# Reading an antibody interface with Glutaredoxin 1

The starting design is an antibody Fv that sits across the N-terminus of Glutaredoxin 1 and its neighbouring strands and loops.

Target sequence: MLIAIFGRPNCPYCDKAKALAEELTSQGHSYIYKDIQKENISKAELARICDKPVETVPQIFVNGQHIGGYTEMEAKFKS

Starting design: VH: QVQLVQSGAEVKKPGASVKVSCKAFGYKFTRSIIHWVRQAPGQGLEWVGWIIPLIDATKYAQKFQGRVTMTRDTSISTAYMELSRLRSDDTAVYYCARDSSHGLHNYLAVWGQGTMVTVSS VL: DIQMTQSPSSVSASVGDRVTIACRASQDVSNYLNWYQQRPGKAPQLLIYAASTLQSGVPSRFSGSGSGTDFTLTINSLQPEDFATYYCQQNFNMIYTFGGGTKLEIK

Backbone model:
């Protein structure tokens, strides 16, 4: 599975998502992390990428499909 | 029906570049990963790389690093692969394929028809 | 990159035979292994994913086994349409590598 994470600095759930994605690398998965501040991605642009309104980070994509935030990522991968 | 349709055959000279297109039908182009795979005449399959159309992110096989560029145009649901500094051993059929998954596993279930690229002097 | 070694490179068999094709990875790929069939002049078609799971519509005479570095494709009761080239492919960490192929010919 290919995981894309949109996050920012000073975001505890973004840090959790990145840590889980790093662990999943040892299980045969891969991930990309996008810092929305460094990439200059606005809330409006992130909502357009997700194809729905979103107010928070992290936002998680698996194989190019939006699955939600850290809670949804954990549910998909933890077992 | 889900389908990938590729551009026509190309004949190139050594040192030139080629750009192959792959147009997607029957699914949301930005919600998948597109792979490129080549096959030289009488030879096996060789993975070239993938692109994530939504975020324009790519991964290339080490053999092709520095010579291949994968791009896309989301407005026309089309992926591209460009190979530069061509040599005769780049002569191959080039396929695009859509990445698919079930559970936690990925595979290539939908393939384009292939594009023959011939490199000769 | 992970290398995939496939054996034999070719095999001659008769209709009704049992054929076994081996695939070895240069390092542990868990069950991130797929099998494809390719008929002459055609794009490959998926047979098996996750080492042992048959793709929808694939006949039950095809089976896959193995994990880690050693994998096997088995065709029970070979049919005329099974004469093709077979490829294994690993995708651990979303980096794809194909085996060299096994050409299955009619005896």
């Amino acid at each position: 599975m290919l995981i894309a994470i949109f996050g920012r600095p000073n975001c505890p759930y973004c840090d959790k998502a990145k840590a889980l994605a790093e662990e999943l690398t040892s299980q045969g998965h891969s991930y990309i992390y996008k810092d929305i501040q460094k990439e200059n991605i606005s809330k409006a642009e992130l909502a357009r990428i997700c194809d729905k309104p979103v107010e928070t980070v992290p936002q998680i994509f698996v194989n190019g499909q939006h699955i939600g935030g850290y809670t949804e990522m954990e549910a998909k991968f933890k077992s | 029906q889900v389908q990938l349709v590729q551009s026509g055959a190309e004949v190139k000279k050594p040192g030139a570049s080629v750009k192959v297109s792959c147009k997607a039908f029957g699914y949301k182009f930005t919600r998948s990963i597109i792979h490129w795979v080549r096959q030289a005449p009488g030879q096996g399959l060789e993975w070239v790389g993938w692109i994530i159309p939504l975020i324009d992110a790519t991964k290339y096989a080490q053999k092709f690093q520095g010579r291949v560029t994968m791009t896309r145009d989301t407005s026309i649901s089309t992926a591209y692969m460009e190979l530069s500094r061509l040599r005769s051993d780049d002569t191959a059929v080039y396929y695009c394929a859509r990445d698919s998954s079930h559970g936690l596993h990925n595979y290539l279930a939908v393939w384009g028809q292939g594009t023959m690229v011939t490199v000769s002097s | 990159d992970i290398q995939m070694t496939q054996s034999p490179s070719s095999v001659s068999a008769s209709v009704g035979d049992r054929v076994t094709i081996a695939c070895r990875a240069s390092q542990d790929v868990s069950n991130y292994l797929n099998w494809y069939q390719q008929r002459p002049g055609k794009a490959p078609q998926l047979l098996i994913y996750a080492a042992s799971t048959l793709q929808s519509g694939v006949p039950s005479r095809f089976s896959g086994s193995g994990s880690g570095t050693d994998f096997t494709l088995t065709i029970n009761s070979l049919q005329p349409e099974d004469f093709a080239t077979y490829y294994c492919q690993q995708n651990f960490n979303m980096i794809y590598t194909f085996g060299g192929g096994t050409k299955l010919e009619i005896k």

None of these binders has been made or tested; all structures and binding effects are predictions. Numbering is sequential along each chain. Binder residues carry VH or VL, and unprefixed residues belong to the target.

VH Ile33, VH Trp50 and VH Ile52 surround Leu2, while CDR-H2 extends over Phe6, Ile49 and Phe61. CDR-H3 covers Met1 and hydrogen-bonds to Asn63. VL holds the stretch from Thr25 to Ser30, where a helix turns into a strand. Each candidate is compared with the parent sequence, meaning the best design so far.

## 1. VH S101V + VL M94W

VH Ser101 touches Met1 and hydrogen-bonds to Asn63, while VL Met94 lies against Met1, Leu2 and Ser30. These replacements are expected to hurt badly, so the parent sequence stays. No reliable pose emerges. Losing the hydroxyl or crowding Met1 with a rigid indole could be responsible.

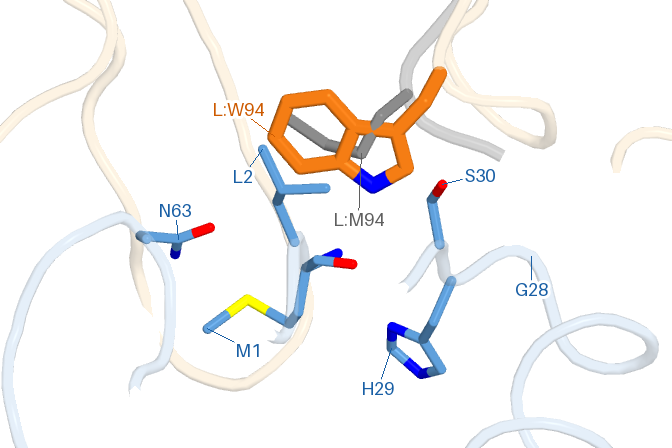
VL M94W overlaid on the parent pose near Met1, Leu2 and Ser30, with the old side chain gray, the new one orange and target residues blue. These views use one predicted model apiece and draw its polar contacts as dashes; the text counts only contacts that most of the models share.

## 2. VH S101D + VH L104V

VH Ser101 contacts Met1 and Asn63, and VH Leu104 rests among Met1, His29 and Phe77. The modelled interface deteriorates sharply, and the pair is dropped. The binder cannot be placed with confidence; plausibly, a carboxylate is costly to bury beside Met1, or valine falls short of Phe77.

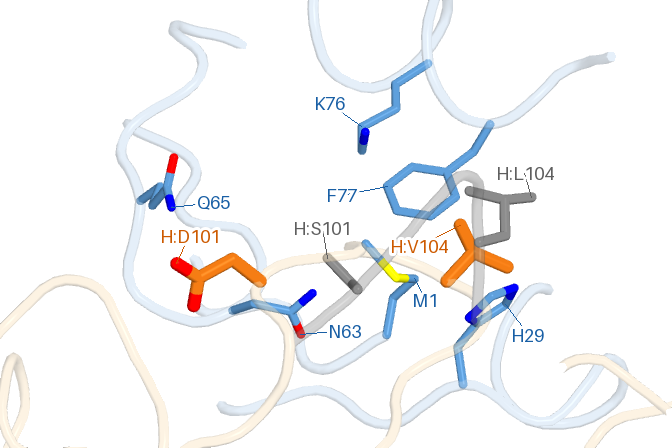
VH S101D + VH L104V overlaid on the parent pose near Met1, His29, Asn63 and Phe77.

## 3. VH I55L

VH Ile55, in CDR-H2, leans against Phe6. Leucine is expected to help, and it joins the parent sequence. It meets the same ring, so the contacts do not explain the gain. Moving the side-chain branch away from the backbone may allow a more comfortable fit.

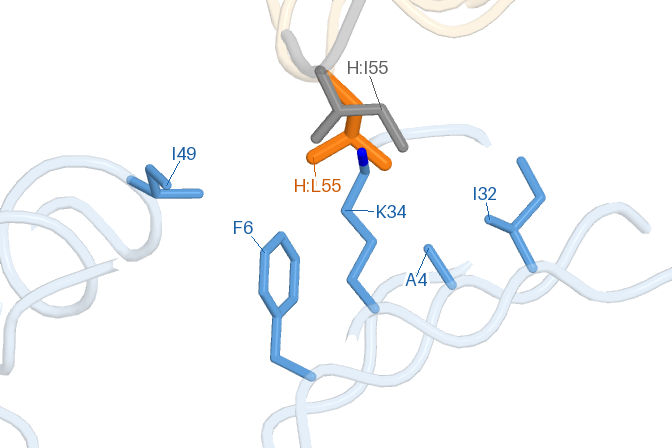
VH I55L beside Phe6, Ile32 and Ile49.

## 4. VH N106D + VL N93D

VH Asn106 hydrogen-bonds to Asn63 and the Met1 backbone, and VL Asn93 to the backbone of Thr25, Gly28 and His29. With both amides turned into acids, the modelled interface deteriorates severely, and neither is kept. There is no dependable pose to inspect. Aspartate preserves the shape, but its charged side chain cannot donate hydrogen bonds, which probably suits backbone carbonyls poorly.

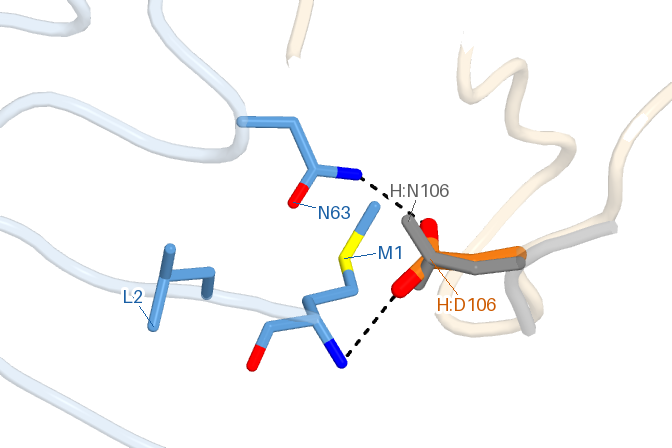
VH N106D beside Met1, Leu2 and Asn63.

## 5. VH S32T

VH Ser32, in CDR-H1, only grazes Asn63. Threonine is expected to make little difference, so serine stays. The new residue brushes Asn63 and Gly64, apparently too lightly for its extra methyl to matter.

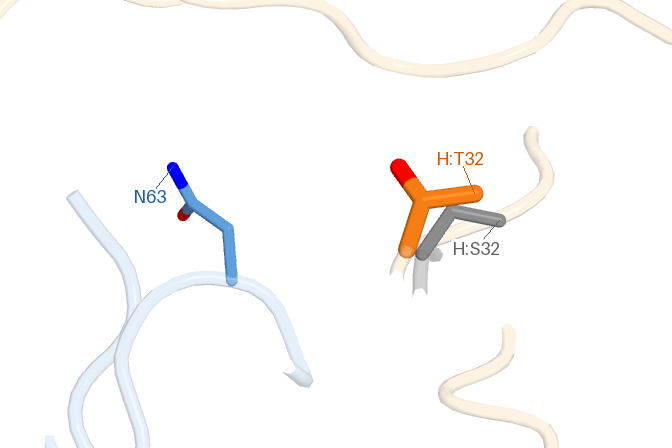
VH S32T next to Asn63.

## 6. VH K28N

VH Lys28, also in CDR-H1, forms a salt bridge with Asp51. This replacement is expected to hurt greatly and is discarded. Asparagine makes no lasting target contact, and VH Ser101 loses touch with Met1. The charge pair likely anchors this edge and helps position the other loops.

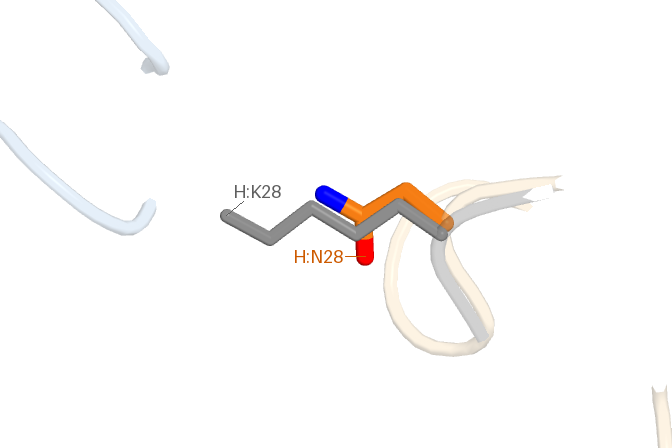
VH K28N with the parent overlaid on the new pose and no target residue close enough to draw.

## 7. VH W50F + VH N106M

VH Trp50 contacts Leu2, while VH Asn106 hydrogen-bonds to Met1 and Asn63. The modelled interface deteriorates, leaving the parent sequence in place.

VH Phe50 still meets Leu2, but VH Met106 simply rests against Asn63. The pose shifts: CDR-H2 gains contacts with Lys34, Phe61 and Gly64, while VH Lys28 loses its salt bridge and VH Ile33 leaves Leu2 and Asn63. The new contacts apparently fail to repay those losses.

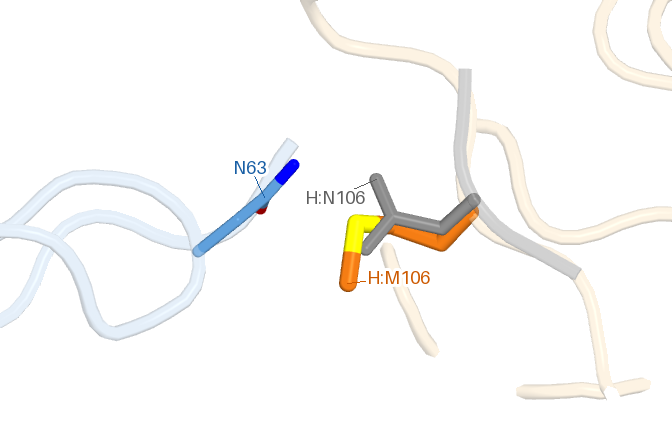
VH N106M beside Asn63, with the parent overlaid on the new pose.

## 8. VL S30K + VL Y32F

In CDR-L1, VL Ser30 has no persistent partner, and VL Tyr32 lies over Gln27 and Gly28, hydrogen-bonding to the Gln27 backbone. The modelled interface improves, and both replacements are carried forward.

VL Lys30 reaches Gln27, and VL Phe32 covers Gln27, Gly28 and His29. Closer nonpolar contact with this turn may outweigh the lost hydrogen bond, though this candidate cannot separate the two effects.

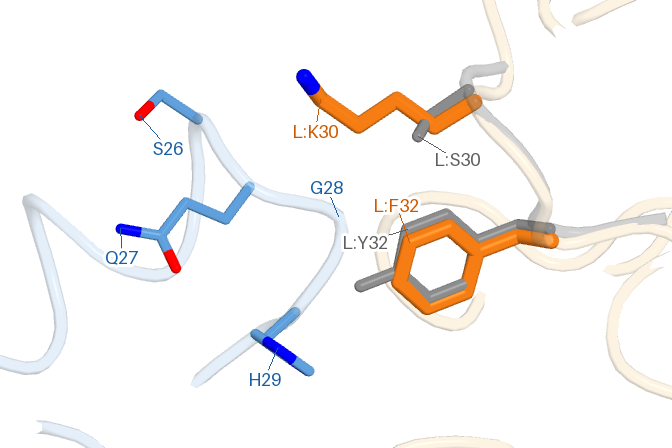
VL S30K + VL Y32F against Gln27, Gly28 and His29.

## 9. VL K30S + VL N93S

VL Lys30 touches Gln27, and VL Asn93 holds the backbone of Thr25, Gly28 and His29. Serine at both sites is expected to hurt substantially, so the parent sequence stands. The pose becomes uncertain. Serine may be too short to span the turn as asparagine does, although the lysine is removed too.

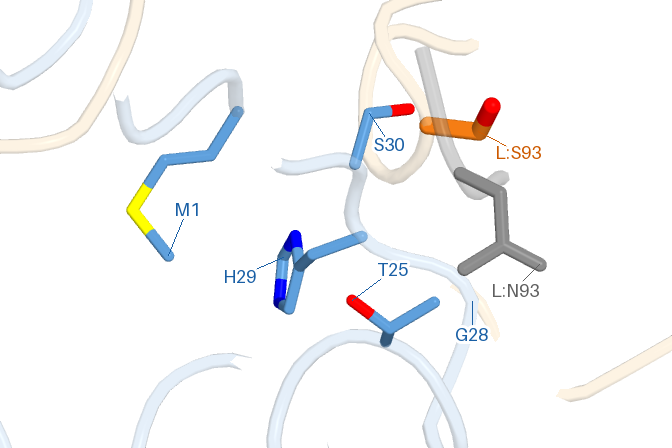
VL N93S near Thr25, Gly28 and His29.

## 10. VH I52L + VH A57E

In CDR-H2, VH Ile52 contacts Leu2 and VH Ala57 just brushes Ile32. Together the replacements are expected to help, and this candidate becomes the parent sequence.

VH Leu52 keeps the Leu2 contact, while VH Glu57 lies along Ile32 and forms a salt bridge with Lys34. Elsewhere, VH Leu104 gains Lys76 and VH Ser101 loses its hydrogen bond to Asn63. The new charge pair is an attractive explanation, but the leucine may also contribute.

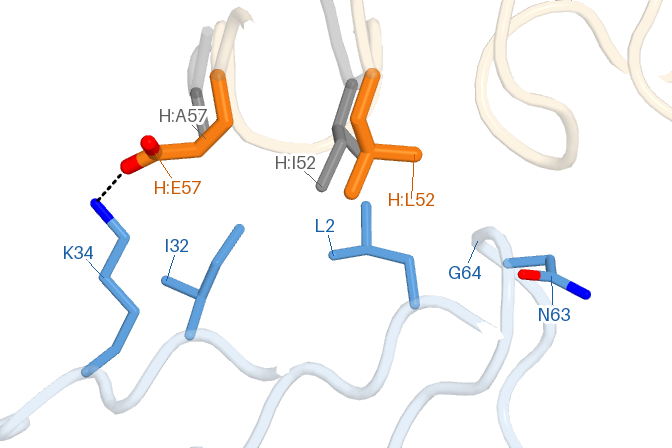
VH I52L + VH A57E with Leu2, Ile32 and Lys34.

## 11. VH R31L + VL N93S

VH Arg31 now forms a salt bridge with Asp51, besides touching Gln65 and making a backbone hydrogen bond to it. VL Asn93 grips the turn from Thr25 to His29. The modelled interface deteriorates, and the pair is set aside.

VH Leu31 merely touches Gln65, and VL Ser93 keeps only the backbone bond with Gly28. The lost polar interactions probably outweigh a new contact between VH Leu54 and Gly64.

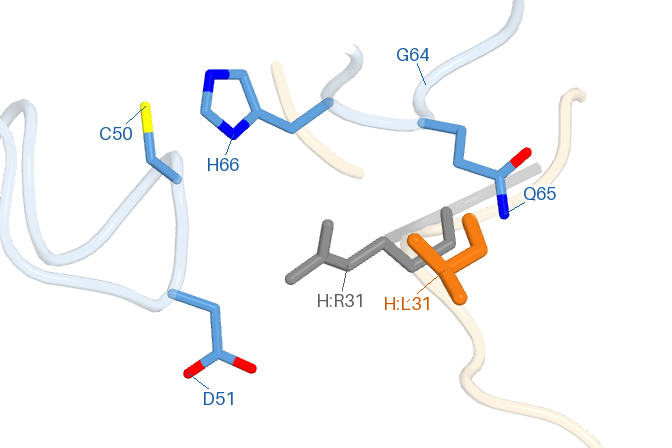
VH R31L near Asp51 and Gln65.

## 12. VH R31N + VL F32N

VH Arg31 engages Asp51 and Gln65, while VL Phe32 covers Gln27 through His29. The modelled interface holds about level, and the parent sequence is retained.

VH Asn31 still touches Gln65, VL Asn32 hydrogen-bonds to the Gln27 backbone, VH Leu54 gains Gly64, and VL Lys30 leaves Gln27. Gains may balance losses, or the arginine's salt bridge may be dispensable.

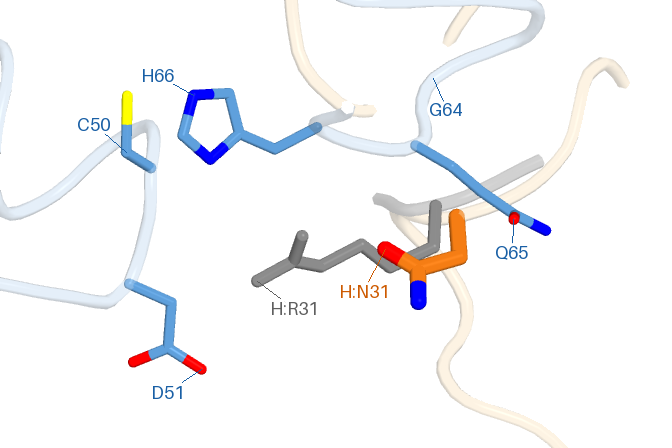
VH R31N near Asp51, Gly64 and Gln65.

## 13. VH L104Y + VL N93T

VH Leu104 nestles among Met1, Lys76 and Phe77, and VL Asn93 bonds to the backbone around Gly28. These replacements are expected to hurt severely and are not adopted. Without a trustworthy pose, the reasons are guesses: tyrosine may be too bulky, and threonine may lack the amide's reach.

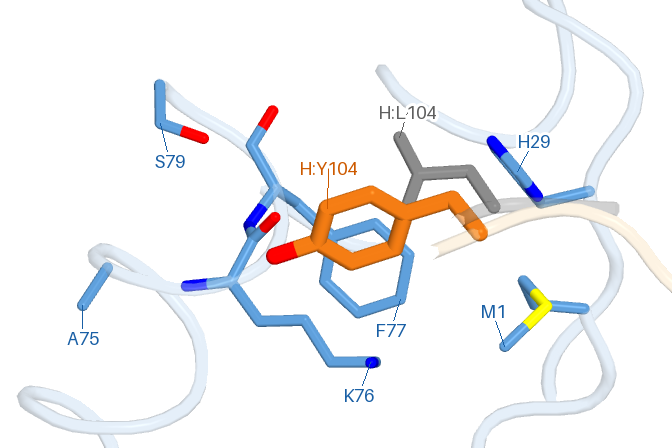
VH L104Y overlaid on the parent pose near Met1, Lys76 and Phe77.

## 14. VH S101I + VH G103D

In CDR-H3, VH Ser101 contacts Met1, and VH Gly103 skims Met1 and Lys76. Here the modelled interface deteriorates, so both original residues stay.

VH Asp103 forms a salt bridge with Lys76, but VH Ile101 only grazes Asn63 and Gln65. VH Leu104 also loses Lys76, and VH Asn106 no longer lies snugly against Met1. A looser fit around Met1 seems to cost more than the charge pair returns.

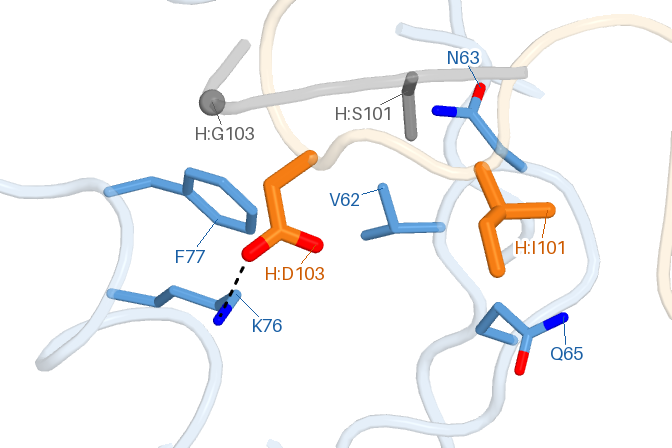
VH S101I + VH G103D near Asn63, Gln65 and Lys76, with the parent overlaid on the new pose.

## 15. VH A109G + VL K30S

VH Ala109, in CDR-H3, has no stable target contact, while VL Lys30 touches Gln27. Little change is expected, and the parent sequence stays. Neither new residue engages the target. This suggests that the lysine adds little, and that candidates 8 and 9 owe more to VL Y32F and VL N93S, respectively.

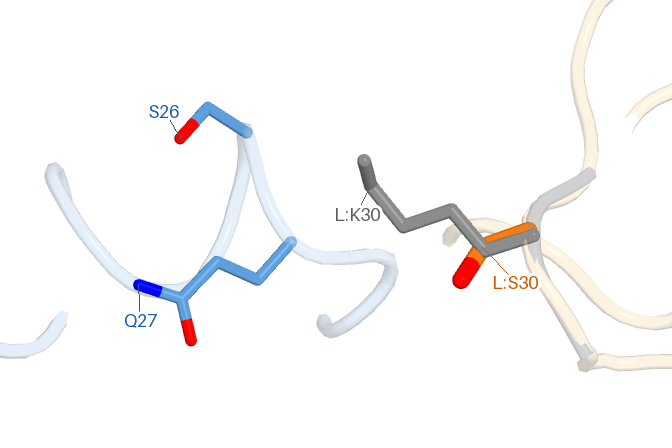
VL K30S beside Ser26 and Gln27.

## 16. VH G103R + VL N93K

VH Gly103 lightly touches Met1 and Lys76, and VL Asn93 hydrogen-bonds to Thr25, Gly28 and His29. The modelled interface fares about the same, so neither replacement is taken up.

VH Arg103 finds no regular partner. VL Lys93 keeps the Gly28 backbone bond and lies along Thr25 and Gly28, perhaps substituting surface contact for the amide's bonds. Meanwhile, VH Ser101 regains its Asn63 bond, VH Leu54 gains Gly64, and VH Arg31 loses its backbone bond to Gln65.

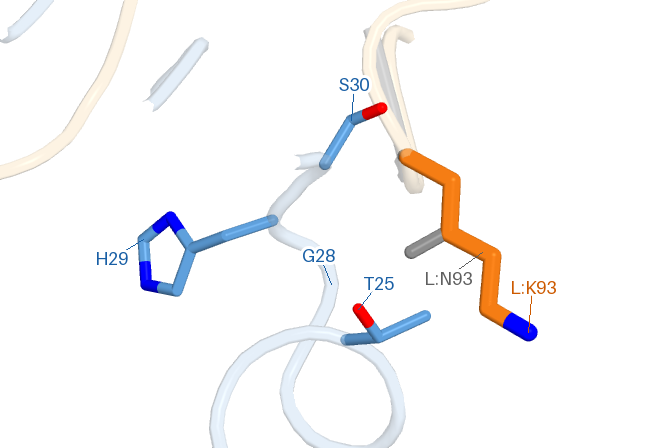
VL N93K near Thr25, Gly28 and His29.

## What this target wants from a binder

The best design is candidate 10, carrying VH I52L + VH I55L + VH A57E + VL S30K + VL Y32F. Its modelled interface improves greatly on the start and is predicted with confidence.

Final sequence: VH: QVQLVQSGAEVKKPGASVKVSCKAFGYKFTRSIIHWVRQAPGQGLEWVGWILPLLDETKYAQKFQGRVTMTRDTSISTAYMELSRLRSDDTAVYYCARDSSHGLHNYLAVWGQGTMVTVSS VL: DIQMTQSPSSVSASVGDRVTIACRASQDVKNFLNWYQQRPGKAPQLLIYAASTLQSGVPSRFSGSGSGTDFTLTINSLQPEDFATYYCQQNFNMIYTFGGGTKLEIK

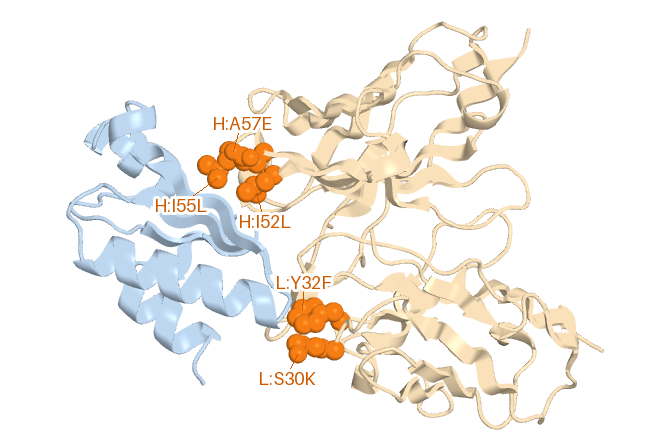
The final complex, with the target pale blue, the binder pale orange and side chains that differ from the start as orange spheres.

The predictions favor a hydrophobic centre: VH Ile33, VH Trp50 and VH Leu52 around Leu2, VH Leu54 against Ile49 and Phe61, and VH Leu55 on Phe6. Complementary charges flank it, with VH Lys28 facing Asp51 and VH Glu57 facing Lys34. Single replacements directly support VH Leu55 and VH Lys28; the other preferences rest on paired replacements or contacts alone.

Around Met1, the models favor small VH Ser101, aliphatic VH Leu104, flexible VL Met94 and the amide of VH Asn106. The turn at Gly28 suits VL Phe32, VL Phe92 and VL Asn93, although asparagine at VL 32 and lysine at VL 93 are each tolerated in one pairing.

The predictions argue against removing the VH Lys28 charge, placing branched or acidic residues at VH 101, crowding Met1 with aromatics, replacing VH Asn106, or putting serine, threonine or aspartate at VL 93. An added salt bridge is not expected to help if the fit around Met1 is lost with it.